Tuning a minibinder against a bacterial SRPBCC protein

The starting design is a 92-residue helical minibinder, set against an SRPBCC domain-containing protein from bacteria. Nothing here has been tested at the bench: the structures and all changes in binding are computed predictions.

Target sequence: MKNSHRNSALKIVRKFDVAPEKVFDAFTKPEAMRVWWTSDTEFDIDLKVGGQWTITREENDMTLTMTGEYLEVDPPHRLKYTIAMPQFSPNSDVIMIDIKPDRKGCVVTFVQTGKDIAAELHELPEGAVSESEKGWQQGFDLMAAAWKNKQE

Starting design: SRKQRKKNALEFAKMAVSGMIEMLEKGKSLKDVEDYVTSPPNYQIFGRVQVQFKEDPLIKKALDLIGAEPDDKEELLKQAKEVKKLLEKEES

Folding the sequences together gives this model.
């Protein structure tokens, strides 16, 4: 028996009622990313293998930066990239996103690996959900809510 | 450097606590405050700060406040103001 907190990788599986392209766009196109990031977030994205991405947000007097490099770009089914927050950690983790068609929608498999997520998971009490998972799950919830409203 | 990243973590904690105070003083609900501190970018930063700086008692105190699930707005406001004062003192 395994619980989600014993692994050194974070894995999230979600099912959505939208085509794979919608999910891929939500991770790669600024206008779709802004749905689950704050409205004052700036995106600088070079969507190709070896390209860099940077997300910058201003909050009060603090500039917050996430950044990384694309490792695999295969729209609409697969995206793999590094993610770092150099203001807070010297490490980079790796995100892999696999998007498979499922009837008229899709099933998304999200995996985060690396030193930071492994350390975060190692320190979790049994049954707890990591802060990183909470963040990604809330992002997925915001995406789903936006897609549901637009269908109406 | 690690010293600068710790300063960044304290600054982030102060930002988050200040936002909580501002919302509570404007009469926002506990749900509204929770939605602010749990936004996707904030959760990602909390995870990194927790892993990198959990041994610092002020950072831990701030993270515990931010991650709390309170049911008393007045007590939350009081605790947030206390934590903010400590964070301002450390920053100077």
């Amino acid at each position: 028996m395994k619980n989600s907190h014993r692994n050194s990788a974070l894995k999230i599986v979600r099912k959505f009622d939208v085509a794979p392209e919608k999910v891929f766009d939500a991770f790669t196109k600024p206008e779709a990313m802004r749905v689950w990031w704050t409205s004052d977030t700036e995106f600088d994205i070079d969507l190709k293998v070896g390209g860099q991405w940077t997300i910058t947000r201003e909050e009060n007097d603090m500039t917050l930066t996430m950044t990384g490099e694309y490792l695999e770009v295969d729209p609409p089914h697969r995206l793999k990239y590094t993610i770092a927050m150099p203001q807070f950690s010297p490490n980079s983790d790796v995100i892999m996103i696999d998007i498979k068609p499922d009837r008229k929608g899709c099933v998304v498999t999200f995996v985060q690996t690396g030193k930071d997520i492994a350390a975060e998971l190692h320190e979790l009490p049994e049954g707890a959900v990591s802060e990183s998972e909470k963040g990604w799950q809330q992002g997925f919830d915001l995406m789903a809510a936006a897609w549901k409203n637009k269908q109406e | 450097s690690r010293k600068q990243r710790k300063k960044n973590a304290l600054e982030f904690a102060k930002m988050a606590v200040s936002g909580m105070i501002e919302m509570l003083e404007k009469g926002k609900s506990l749900k509204d405050v929770e939605d602010y501190v749990t936004s996707p970018p904030n959760y990602q930063i909390f995870g990194r700060v927790q892993v990198q700086f959990k041994e610092d008692p002020l950072i831990k105190k701030a993270l515990d406040l931010i991650g709390a699930e309170p049911d008393d707005k007045e007590e939350l406001l009081k605790q947030a103001k206390e934590v903010k004062k400590l964070l301002e003192k450390e920053e100077s």

The binder's first helix lies against the target's Q87 to P90 loop and the strand residues M62 and L64. Its second helix hydrogen bonds to target E59 and Q138. Its third runs from target W37 and R57, past M85 and F88, to the acidic D116, E120 and E123. All substitutions below are in the binder.

Problem: A9, in the binder's first helix, only grazes target F88. What does A9Y do?

Solution: Computed binding goes down, and alanine stays. The tyrosine rests against F88, but binder Q52 leaves target S89 and D116 to bond with the F88 backbone. Making room for the ring may disturb the neighboring interface.

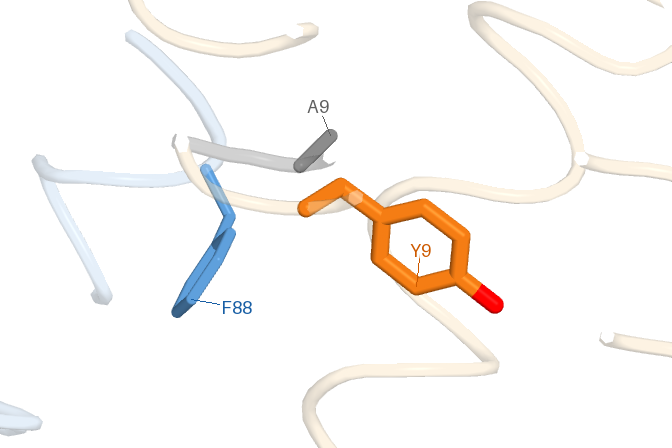
A9Y beside target F88, with the old side chain in gray, the new one in orange and the target in blue. Throughout, dashed lines are the polar contacts of just the one model drawn; the discussion ignores those that don't recur across predictions.

Problem: Binder M15, farther along that helix, touches target E59 and L64. How does M15Y fare?

Solution: Computed binding holds steady, so M15 remains. The tyrosine keeps E59 and exchanges L64 for target N60 and M62, apparently an even trade.

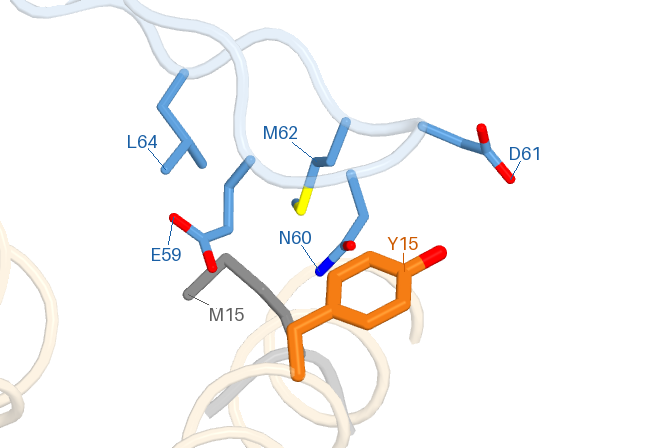
M15Y with target E59, N60, D61, M62 and L64.

Problem: N42, early in the binder's third helix, hydrogen bonds to target R57. What happens with N42L?

Solution: Computed binding goes up, making this mutant the best design so far. Leucine gives up the hydrogen bond and only brushes target L64, so its own contacts explain little. Among other shifts, binder P40 meets target W36 and binder I45 meets target M85. A nonpolar side chain may help this end of the helix settle on a largely hydrophobic surface.

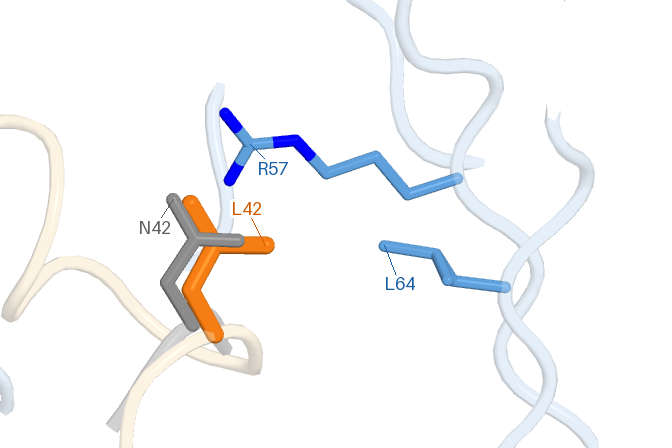
N42L with target R57 and L64.

Problem: Next door, binder Y43 lies against E131 and K134 on a target helix. With N42L in place, what does Y43S do?

Solution: The substitution raises computed binding, and N42L/Y43S becomes the best design so far. Serine hydrogen bonds to the backbone of target E131 and G135, while binder T38, P40 and Q44 pick up target K134, G135 and M66, respectively. The smaller side chain probably lets the surfaces draw closer.

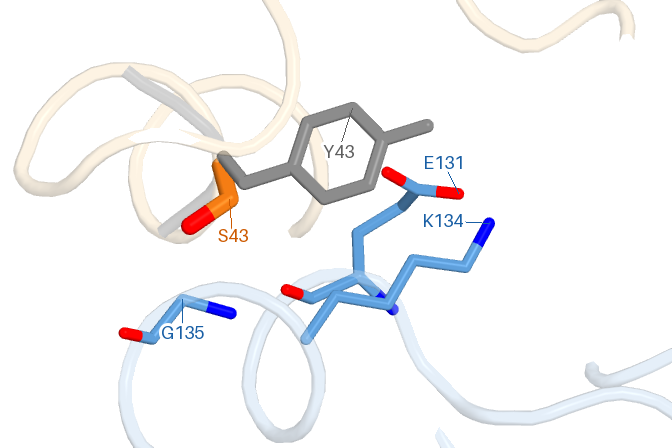
Y43S with target E131, K134 and G135.

Problem: Binder S43 now bonds to the target backbone at E131 and G135. What follows from S43H?

Solution: Computed binding drops, so serine is kept. Histidine hydrogen bonds to E131 and touches target K134 and G135, but binder D35 and T38 lose their hydrogen bonds to target Q138. Like the original tyrosine, this ring may hold the nearby binder surface away.

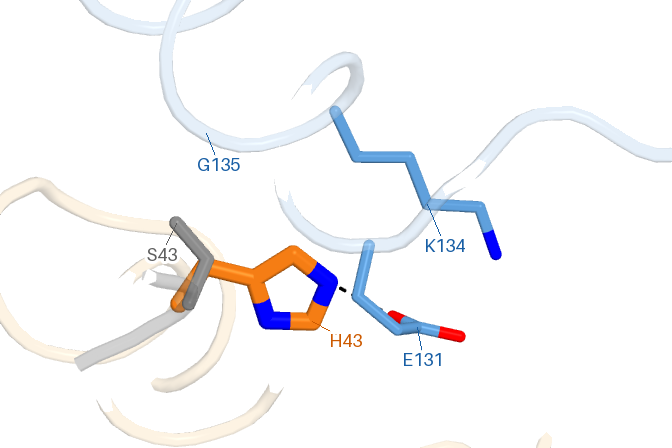
S43H with target E131, K134 and G135.

Problem: In the binder's first helix, F12 sits against target M62 and F88. How does F12L compare?

Solution: There is no real change in computed binding, and F12 stays. Leucine keeps both partners and adds target L64, suggesting that this hydrophobic patch does not need an aromatic ring.

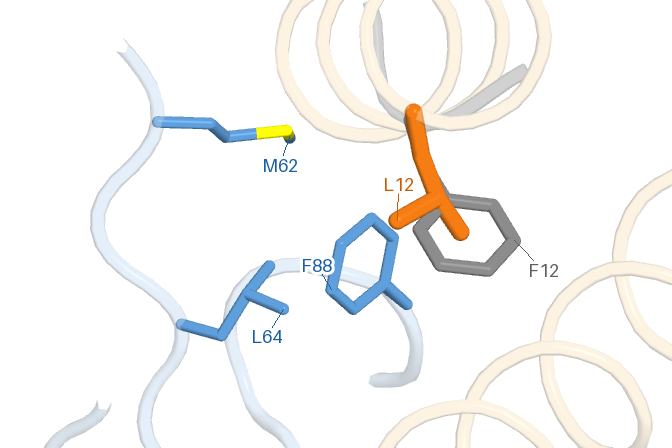
F12L with target M62, L64 and F88.

Problem: What about F12M, which puts a flexible chain where the binder's ring meets target M62 and F88?

Solution: Computed binding stays level with the best design so far, and the mutant is set aside. Methionine reaches the same partners and seems to supply comparable nonpolar surface.

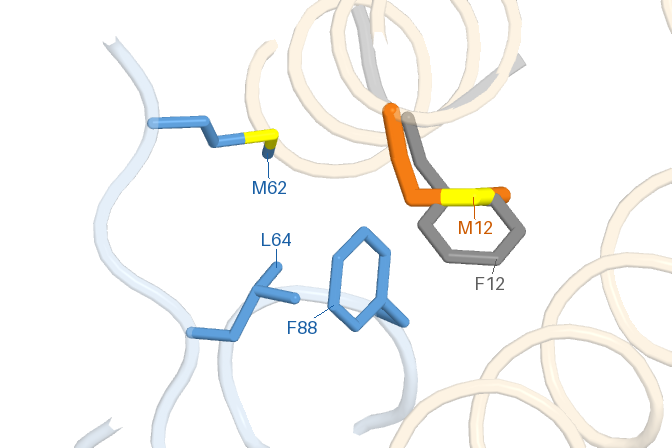
F12M with target M62, L64 and F88.

Problem: Binder Q44, in the third helix, nestles against target M66, M85 and W136. What does Q44H do?

Solution: It leaves computed binding about where it was, so Q44 remains. Histidine keeps those neighbors and adds target S132 and G135, while binder S43 loses its hydrogen bonds to the target backbone. The changes may cancel, or serine's small size may matter more than its bonds.

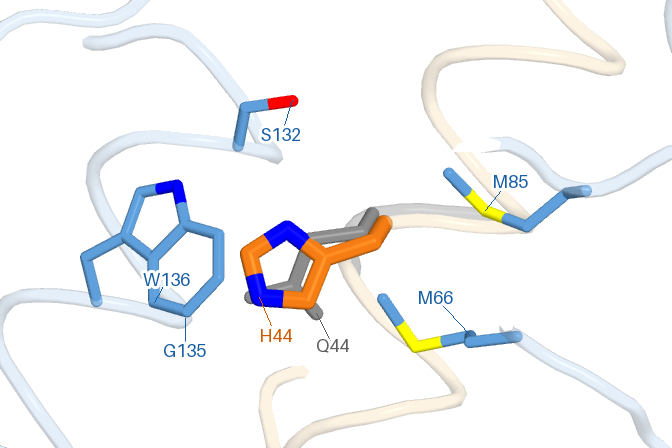
Q44H with target M66, M85, S132, G135 and W136.

Problem: A turn later, binder R48 lies along target M85 and forms salt bridges with target D93, D116 and E120. What happens when R48E reverses the charge?

Solution: Computed binding hardly moves, and arginine is retained. Glutamate loses the salt bridges and sits near the like-charged D116, but keeps M85, touches target F88 and hydrogen bonds to target S89. These contacts may compensate, though they do not fully explain why the reversal is tolerated.

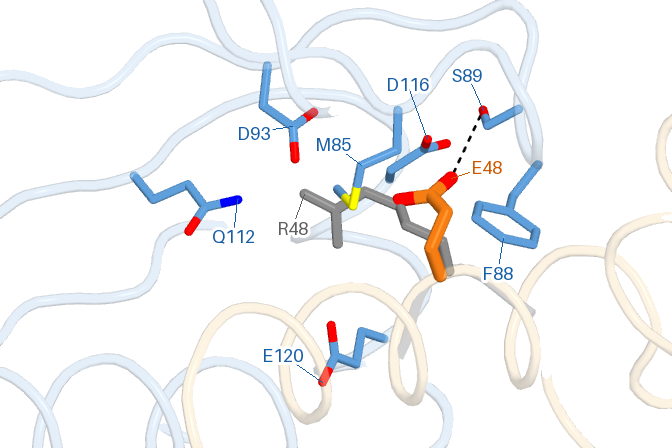
R48E with target M85, F88, S89, D93, D116 and E120.

Problem: Binder P41 opens the third helix against target W37, R57 and M66. How does P41Q fare?

Solution: Computed binding is essentially unchanged, and proline stays. Glutamine touches the same residues, so the rigid proline ring appears dispensable.

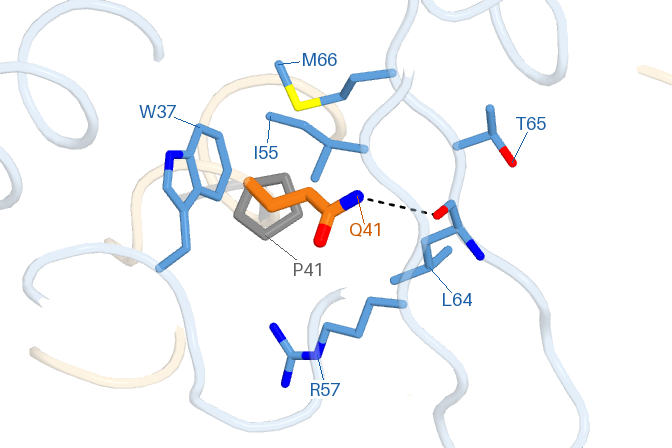
P41Q with target W37, R57, M66 and their neighbors.

Problem: Binder F12 still faces target M62 and F88. What does the branched side chain of F12I do there?

Solution: The mutant roughly ties in computed binding and is not carried forward. Isoleucine, like leucine, contacts target M62, L64 and F88. Hydrophobic character looks more relevant here than exact shape, although no polar residue is tested.

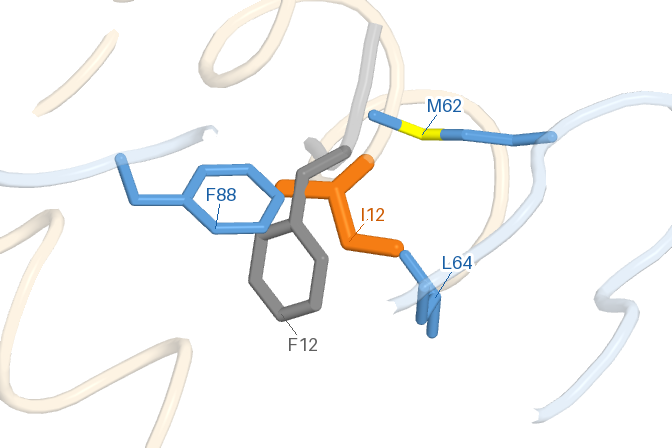
F12I with target M62, L64 and F88.

Problem: Y36, in the binder's second helix, leans on target E59 and hydrogen bonds to it. What comes of Y36W?

Solution: Computed binding is flat, leaving Y36 in place. Tryptophan makes the same kinds of contact with E59, probably because it too pairs an aromatic face with a hydrogen bond donor.

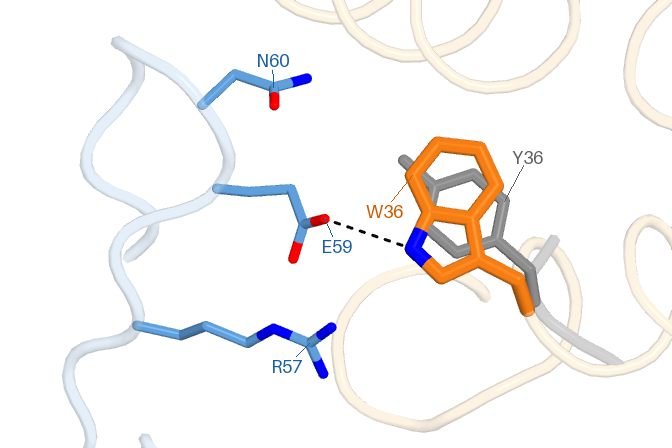
Y36W with target R57, E59 and N60.

Problem: Binder P40, in the loop before the third helix, touches target W37, G135 and Q138, and its backbone bonds to target R57. What does P40D do?

Solution: Little happens to computed binding, and P40 is kept. Aspartate retains W37 and the bond to R57 but loses G135 and Q138. Binder S43 also loses its bonds to the target backbone, perhaps offset by a new one from binder Q44 to target S132.

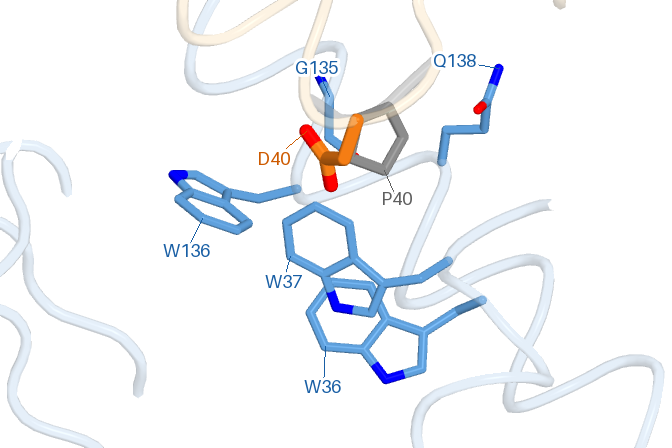
P40D with target W36, W37, G135, W136 and Q138.

Problem: Binder R48 reaches past target M85 to the acidic D93, D116 and E120. How does the shorter, neutral R48N compare?

Solution: Computed binding comes out about equal, so R48 stays. Asparagine keeps M85 and hydrogen bonds to D116. Taken with R48E, this suggests that positive charge is optional here. All three side chains share the M85 contact and find a polar partner.

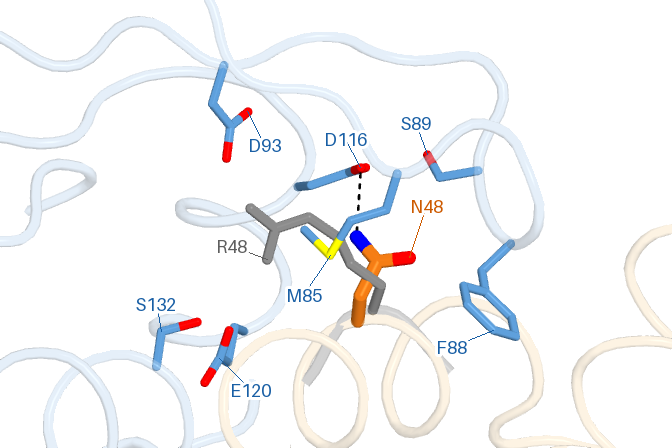
R48N with target M85, D93, D116, E120 and nearby residues.

Problem: Binder K54, in the loop after the third helix, forms a salt bridge with target E123. What is the effect of K54L?

Solution: Computed binding shows no clear shift, and lysine remains. Leucine finds no lasting partner on the target. The salt bridge probably contributes little, as is common at an interface edge where water competes for charges.

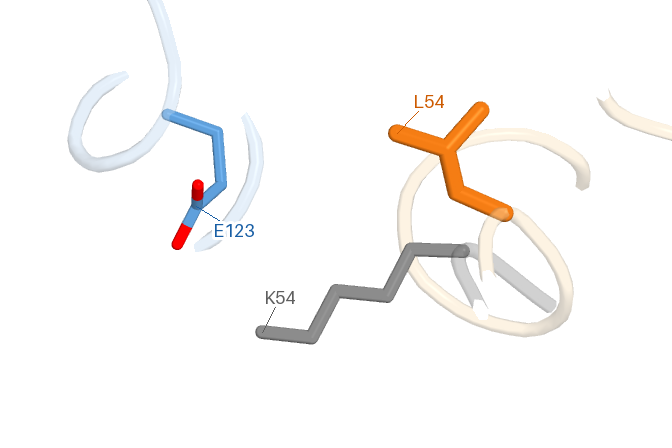
K54L with target E123.

Problem: In the best design so far, M15 in the binder's first helix touches target E59. What does M15T do?

Solution: Computed binding stays much the same, and methionine is kept. Threonine still reaches E59, as methionine and tyrosine do, so side-chain size seems to matter little here.

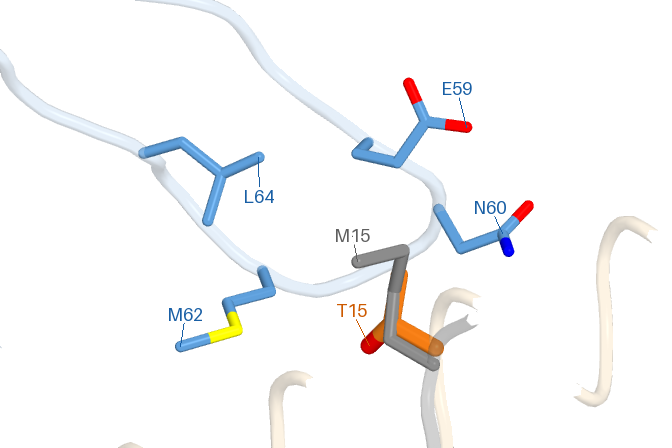
M15T with target E59, N60, M62 and L64.

The best design overall is N42L/Y43S. Its computed binding is far above that of the starting design, and its interface is predicted with confidence.

Final design: SRKQRKKNALEFAKMAVSGMIEMLEKGKSLKDVEDYVTSPPLSQIFGRVQVQFKEDPLIKKALDLIGAEPDDKEELLKQAKEVKKLLEKEES

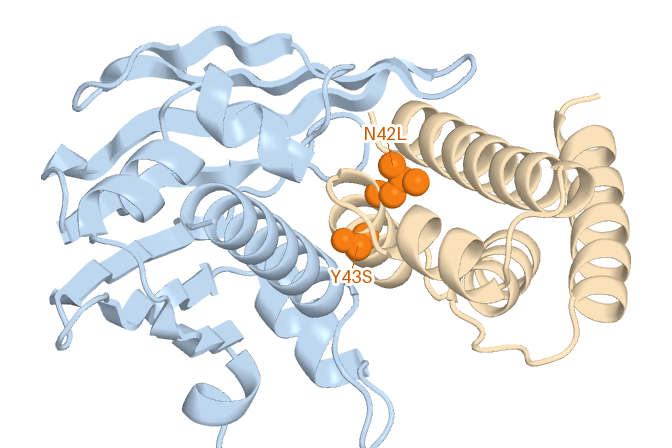
The final complex, with the target in pale blue, the binder in pale orange and the side chains that differ from the start as orange spheres.

The predictions favor an interface built around the binder's third helix. They prefer nonpolar leucine to asparagine at position 42, even at the cost of a hydrogen bond, and small serine at 43, where the binder approaches the backbone of a target helix. Around these, binder P41, Q44, I45 and V49 cover the target's hydrophobic W37, L64, M66, M85, F88 and W136. Binder D35 and T38 bond to target Q138, and binder Q52 to target D116.

Other binder positions allow more choice. Position 12 accepts each hydrophobic side chain tried, 36 takes tyrosine or tryptophan, and 44 takes glutamine or histidine. Positions 15, 40 and 41 tolerate their tested replacements, and neither 48 nor 54 needs a salt bridge to maintain computed binding. What the predictions discourage is a bulky ring where the surfaces appear to sit close: tyrosine at binder position 9, facing target F88, and tyrosine or histidine at binder position 43, facing target E131 and G135.